The target was an acyl-CoA thioesterase from Halobacteria: MSDYSFTHDVEVRYHDLDPMGHVNNAVYASYFEQARIAYFEEVLDVPVDEIESVLANLEIDFRRPVEMDHDVTVALRVPELGETSIPMEYEVRADGAVAATGETVQVAVDGETKSSRPIPDSWREQIRTFEGL

The starting design was a 94-residue minibinder: GLRQRVRIFPELDEDGDPLLVVEVEAWDDDDDDDDDDDDAVGAVTVYYDADTGEPVDVTVEGLPDDDPFSPASPLELAAAAGFTPADAAALLAR

Folding the sequences together gives this model.
């Protein structure tokens, strides 16, 4: 299993807490999105408004609560590439301990028709280089 | 203790109409290590019409519905992740 080479710091916001002081489960999903957007910008040099993909699948495994005083990072990796699909794996870490894990699958699409498309060559090459595929 | 897993994915119903499926599973983490995660102690699955967002079916196995760990609206979780249910469901029609 390969190590995670990409991490992104996320901010825990007071408004995201439930009455028990724990980050609401839906907020973990937003952490995945923040990390994914950062990956596209930093690894692929693709601005958020130019990401033409559709999220086709999501899985989150909640292990322990996240609290306001935790330093939270999201690790993200792309373990393989399909013809049109980009599976991504995530770890949400709170003070270094794994608080949640997850997976998404992005499918590259034509921005006008929304039909699936082969992953752009530049995305494929940059991901392969960064992840060592 | 109990651990939760959420899965969100599109599906087509028998008529080919798109659904968004949100499955919440719980299992006992005390029997760890070699658990295949197929021994869930309970599950709640909600099926939504992918175009309207209206719930169309719910199944419940093993867990009472009044669990205090009730998640935020399943649609809010999908939106927070960047999920576009109708577009994802359209990919299944290929």
């Amino acid at each position: 299993m390969s190590d995670y080479s990409f991490t992104h710091d996320v901010e825990v916001r007071y408004h995201d807490l439930d009455p028990m002081g724990h980050v609401n489960n839906a907020v973990y999903a937003s952490y995945f999105e923040q990390a994914r957007i950062a990956y596209f910008e930093e690894v692929l040099d693709v601005p958020v408004d130019e990401i033409e993909s559709v999220l086709a699948n999501l899985e989150i495994d909640f292990r322990r609560p996240v609290e306001m005083d935790h330093d939270v990072t999201v690790a993200l990796r792309v373990p393989e590439l399909g013809e049109t699909s980009i599976p991504m794996e995530y770890e949400v870490r709170a003070d270094g301990a794994v608080a949640a894990t997850g997976e998404t699958v992005q499918v590259a699409v034509d921005g006008e028709t929304k039909s699936s498309r082969p992953i752009p060559d530049s995305w494929r090459e940059q991901i392969r280089t960064f992840e060592g595929l | 203790g109990l651990r939760q897993r959420v899965r969100i994915f599109p599906e087509l119903d028998e008529d080919g109409d798109p659904l968004l499926v949100v499955e919440v599973e719980a299992w006992d983490d005390d029997d760890d290590d070699d658990d295949d995660d197929d021994d869930a102690v309970g599950a709640v699955t909600v099926y939504y019409d992918a175009d309207t967002g209206e719930p169309v079916d719910v199944t419940v196995e093993g867990l009472p519905d009044d669990d205090p760990f009730s998640p935020a609206s399943p649609l809010e979780l999908a939106a927070a992740a960047g999920f576009t249910p109708a577009d994802a469901a359209a990919l299944l029609a290929r």

The site combined an exposed target strand, Val54 to Phe62, with a helix bearing Ala26, Ala29 and Arg36. The binder's first strand paired with the target strand, its first helix lay against the target helix, and its second helix reached target Val54 and Val107. All structures and binding effects here are computed estimates, untested by experiment.

The first variant swapped Leu77 to Trp, Ala81 to Tyr and Asp87 to Gln. Leu77 had touched target Ala26 and Ala29, Ala81 had met Ala29 and Arg36, and Asp87 had rested on Val54. The predicted verdict was impairment. The binder shifted, leaving Trp77 without a steady partner and Tyr81 and Gln87 only grazing the target helix. The aromatic rings may have been too bulky there.

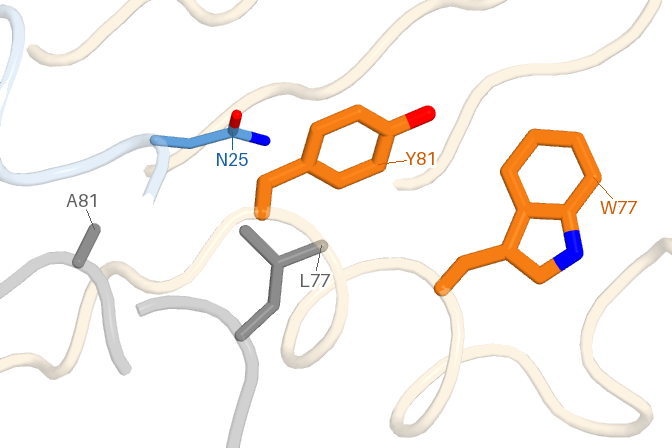
Ala81 to Tyr and Leu77 to Trp near target Asn25, with the old binder laid onto the new pose, old side chains gray, new ones orange and target residues blue. Each close-up shows one of several predicted models, with close polar atoms joined by dashes; the description keeps to bonds found in a majority of the models.

Next came Leu77 to Ser, Asp87 to Glu and Ala88 to Leu, the last at a position skimming target Val54 to Ala56. The binder was predicted to hold far more loosely than the incumbent, still the starting design. No reliable pose emerged, so the contacts offered no explanation.

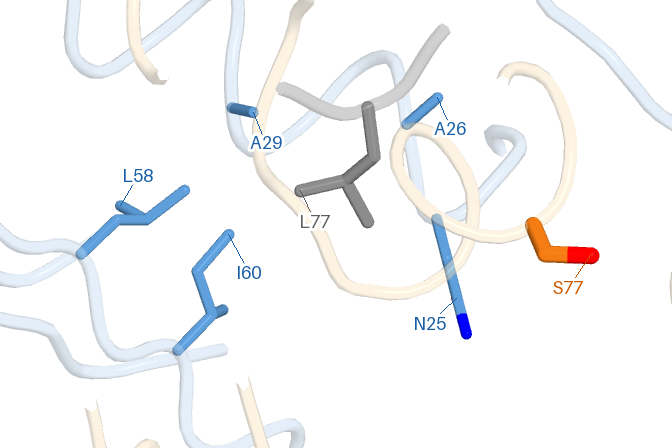
Leu77 to Ser, laid onto the earlier pose beside target Ala26, Ala29, Leu58 and Ile60.

Binder Glu61 to Ser and Ser73 to Arg changed residues with no steady target contact, while Ala80 to Asn changed one brushing the target helix. Predicted binding was better, and this became the incumbent. Asn80 hydrogen-bonded to the backbone of target Ala26 and settled against Ala29 and Ser30. The other two still made no contact, so the amide was a plausible, though unisolated, contributor.

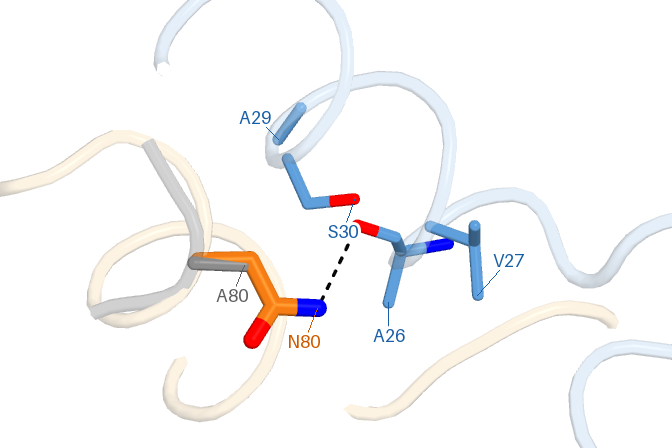
Ala80 to Asn beside target Ala26, Val27, Ala29 and Ser30.

The following variant combined Asp67 to Glu, away from the interface, Leu77 to Ile, over target Ala26 and Ala29, and Arg94 to Asn, where arginine had hydrogen-bonded to target Ser115. The computed verdict was improvement, and all three swaps were carried forward. Ile77 retained only Ala26, and Asn94 just grazed Ser115, so the contacts did not explain the gain.

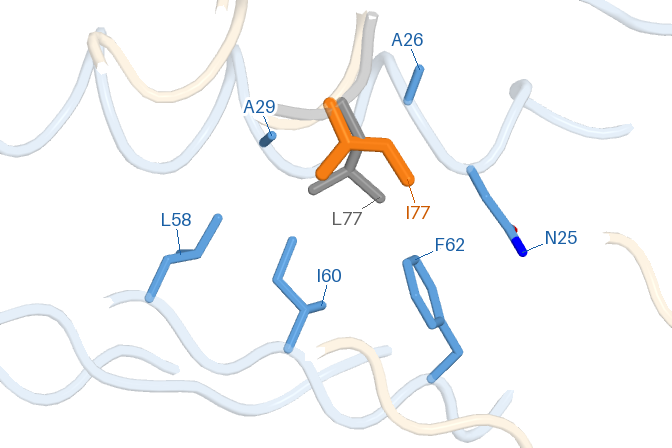
Leu77 to Ile among target Asn25, Ala26, Ala29, Leu58, Ile60 and Phe62.

Ala88 to Gly removed a methyl group lying lightly against target Val54 and Leu55. The modelled hold was looser than the incumbent's. Gly88 lost that touch, and its flexibility may also have loosened the binder's second helix.

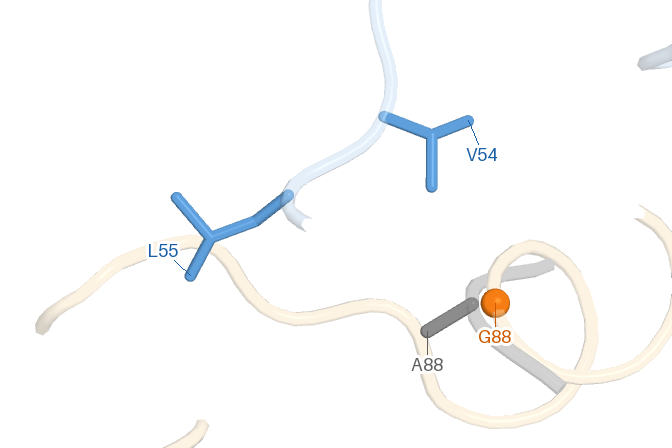
Ala88 to Gly beside target Val54 and Leu55.

Asp87 to Ala was then tried alone, at the residue resting on target Val54. Predicted binding was far worse. Ala87 still touched Val54, which suggested that the carboxylate mattered, perhaps through attraction to nearby target Lys114.

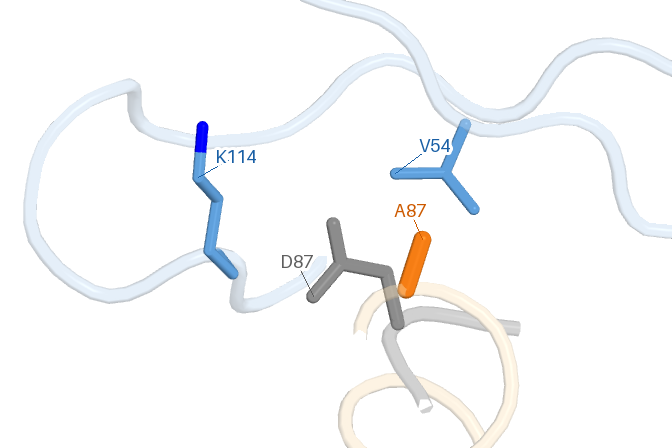
Asp87 to Ala with target Val54 and Lys114.

Another variant swapped Arg5 to Ala, Pro10 to Val and Ile77 to Val. Arg5 had formed salt bridges with target Glu59 and Asp61, Pro10 had brushed Ala56, and Ile77 had touched Ala26. The predicted verdict was impairment. The valines kept their predecessors' contacts, but Ala5 merely leaned on Asp61, and binder Phe83 lost target Leu58. The missing positive charge was a likely contributor.

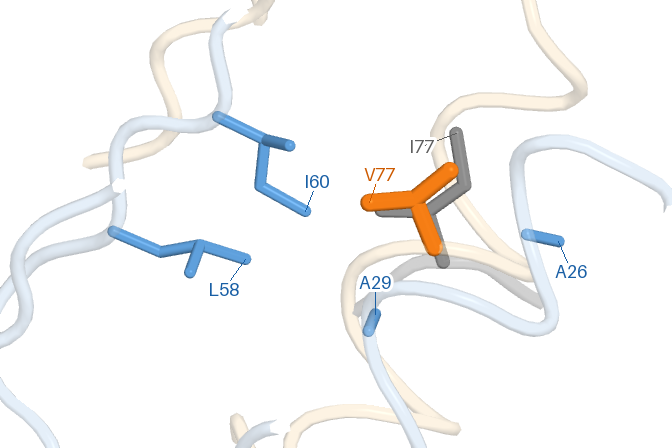
Ile77 to Val near target Ala26, Ala29, Leu58 and Ile60.

Phe9 to Ser, Asp87 to Val and Leu91 to Ser came together. Phe9 had skimmed target Ala56 and Asn57, Asp87 had met Val54, and Leu91 had covered Val54 and Val107. The expected hold was far looser than the incumbent's. Ser91 touched Ala56 instead, Val87 made only glancing contact, and binder Asn80 slipped off target Ala29 and Ser30. Losing the carboxylate and the hydrophobic cover could each have hurt.

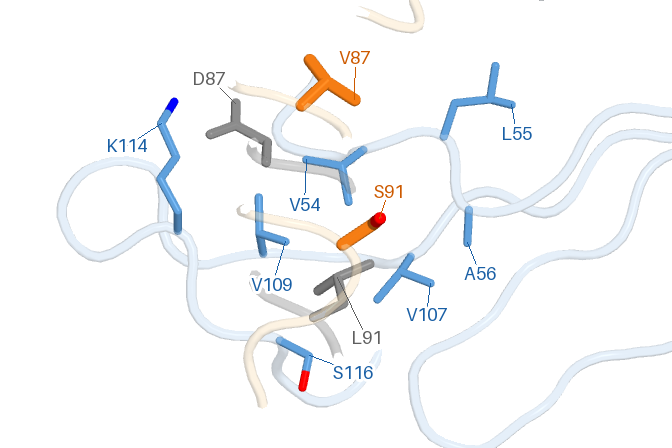
Leu91 to Ser and Asp87 to Val near target Val54, Ala56, Val107 and Lys114.

Pro74 to Leu altered a first-helix residue with no steady target contact. Predicted binding was better, and the variant became the incumbent. Leu74 did not reach the target either, but binder Asn80 gained packing against target Ala26, while binder Ala81 lost Leu58. The effect was probably indirect: replacing proline restores a backbone NH and may have let the helix sit differently.

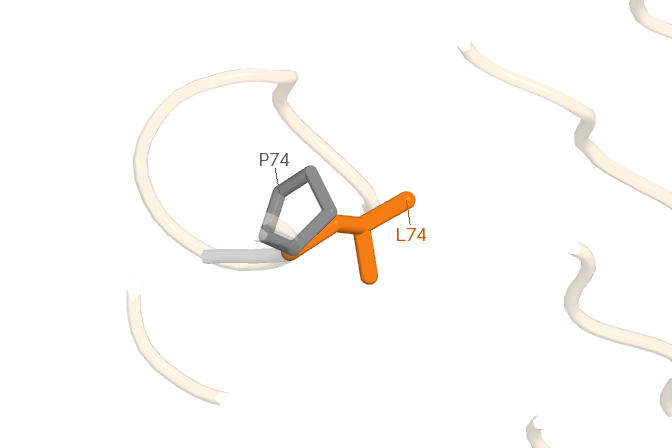
Pro74 to Leu, with no target residue close enough to draw.

Glu76 to Gln neutralized a side chain lying against target Ala26. The computed verdict was no change, and the incumbent stayed. Gln76 kept the contact, suggesting that charge mattered little there, although binder Arg3 lost its salt bridge to target Asp61.

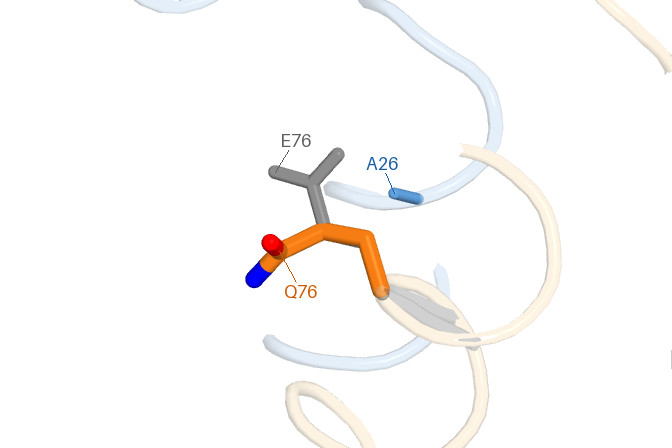
Glu76 to Gln beside target Ala26.

Binder Asp29 to Glu and Ala93 to Arg, both off the interface, accompanied Asp87 to Ala. In this incumbent, Asp87 touched target Val54 and formed a salt bridge with Lys114. The predicted hold was far looser. Ala87 lost its partners and the binder shifted, with positions 76, 77 and 80 giving up contacts to target Ala26. The carboxylate may have helped fix the pose.

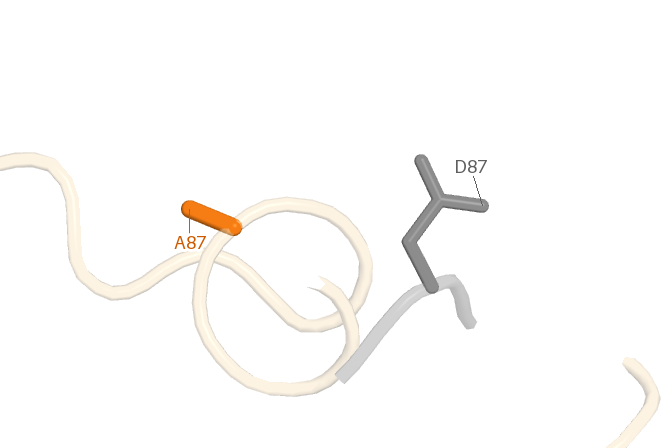
Asp87 to Ala, with the old binder laid onto the new pose and no target residue close enough to draw.

Arg3 to Lys was combined with Asp87 to Ala and Ala88 to Leu. Arg3 had paired with target Asp61, close to the like-charged Arg63, while the other two had faced Val54. Modelled binding was far worse than the incumbent's. Lys3 only brushed Arg63, positions 87 and 88 lost steady contact, and binder Leu91 left target Val107. Since Ala87 alone had been so costly, the other swaps could not be judged.

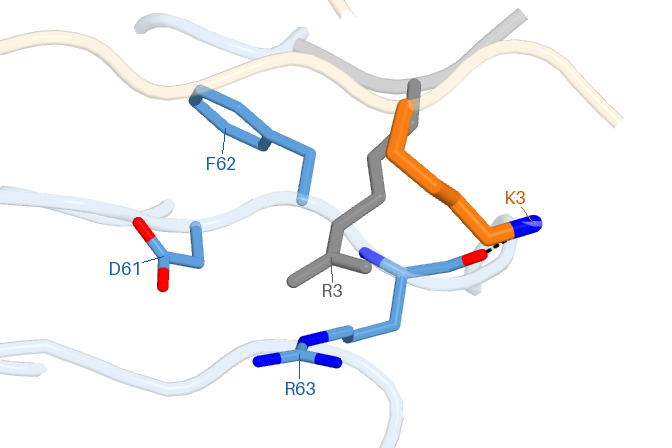
Arg3 to Lys near target Asp61, Phe62 and Arg63.

Leu91 to Tyr changed the residue spanning target Val54 and Val107. The predicted verdict was severe impairment. Tyr91 kept only Val107, and binder Arg7 lost its salt bridge to target Glu59. A long, flat ring with a polar tip probably fitted these valines less well than branched leucine.

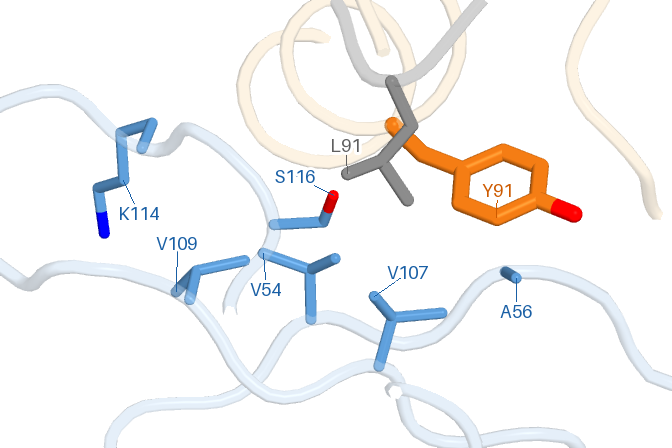
Leu91 to Tyr among target Val54, Ala56, Val107, Val109, Lys114 and Ser116.

Binder Asp29 to Glu, off the interface, was then joined with Asp87 to Ala and Ala88 to Leu, both facing target Val54. The computed hold was far looser than the incumbent's. Ala87 still touched Val54 but could not pair with Lys114, Leu88 only skimmed the strand, and binder Asn80 lost packing against target Ala26 and Ala29. Extra hydrophobic bulk apparently did not replace the charge.

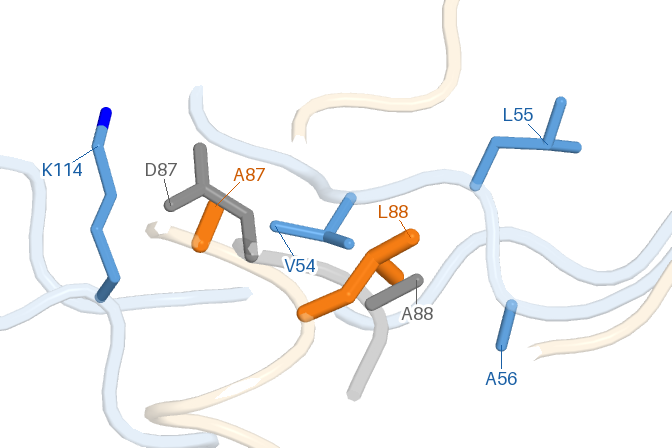
Asp87 to Ala and Ala88 to Leu beside target Val54, Leu55, Ala56 and Lys114.

A further variant swapped Ile8 to Tyr, Pro10 to Val and Glu76 to Met. Ile8 had met target Leu58 through both backbone and side chain, Pro10 had brushed Ala56, and Glu76 had touched Ala26. Predicted binding was far worse, with no dependable pose to inspect. Tyrosine might have crowded the strand pairing, but this remained a guess.

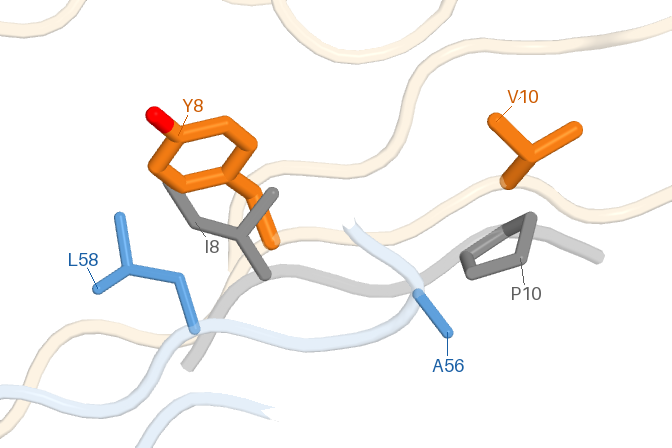
Ile8 to Tyr and Pro10 to Val near target Ala56 and Leu58.

Gln4 to Tyr replaced a residue hydrogen-bonded to target Asn25 and, backbone to backbone, to Phe62. The predicted verdict was no change, so the incumbent stayed. Tyr4 kept only the backbone bond, suggesting that the link to Asn25 was dispensable.

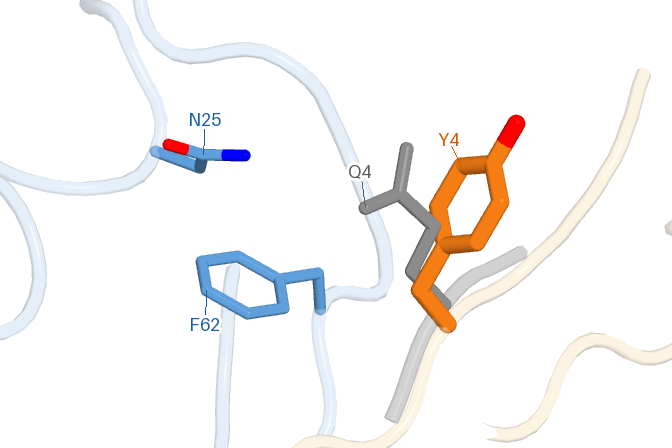
Gln4 to Tyr with target Asn25 and Phe62.

Arg5 to Glu, Arg7 to Tyr and Arg73 to Glu were introduced together. Arg5 had paired with target Glu59 and Asp61, Arg7 with Glu59, and Arg73 had grazed Asn24. The modelled hold was looser than the incumbent's. Glu5 now faced like charges, Tyr7 lay against Glu59 without a salt bridge, and Glu73 had no steady partner. Poorer charge matching was the likely cause.

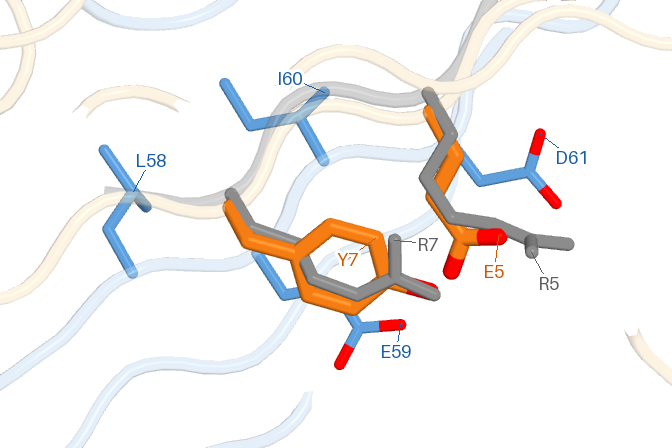
Arg5 to Glu and Arg7 to Tyr opposite target Leu58, Glu59, Ile60 and Asp61.

The best design was the Pro74 to Leu variant, which also carried Ser61, Glu67, Arg73, Ile77, Asn80 and Asn94. Its interface was confidently modelled, and its predicted binding was far better than the starting design's.

Its sequence was: GLRQRVRIFPELDEDGDPLLVVEVEAWDDDDDDDDDDDDAVGAVTVYYDADTGEPVDVTVSGLPDDEPFSPARLLEIAANAGFTPADAAALLAN

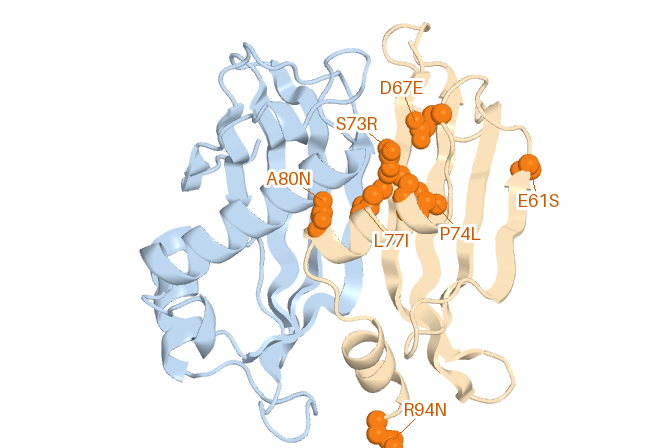
The final complex, with the target pale blue, the binder pale orange and side chains that differ from the start as orange spheres.

The predictions favored a binder strand pairing through positions 4, 6 and 8 with target Phe62, Ile60 and Leu58, with aliphatic side chains at 6 and 8 and arginines at 3, 5 and 7 facing target Glu59 and Asp61. Against the target helix, they favored a medium aliphatic residue at 77, a hydrogen-bonding amide at 80 and a small residue at 81, although these were only tested in combinations. Phe83, never varied, covered target Leu55 to Leu58. Single swaps gave the clearest preferences: Asp87 near target Val54 and Lys114, Leu91 over Val54 and Val107, alanine over glycine at 88, and leucine over proline at 74. Positions 4 and 76 each tolerated a swap. The predictions argued against replacing Asp87 or putting tyrosine at 91 and, less firmly, against stripping the strand's positive charge or placing aromatic rings at 8, 77 or 81.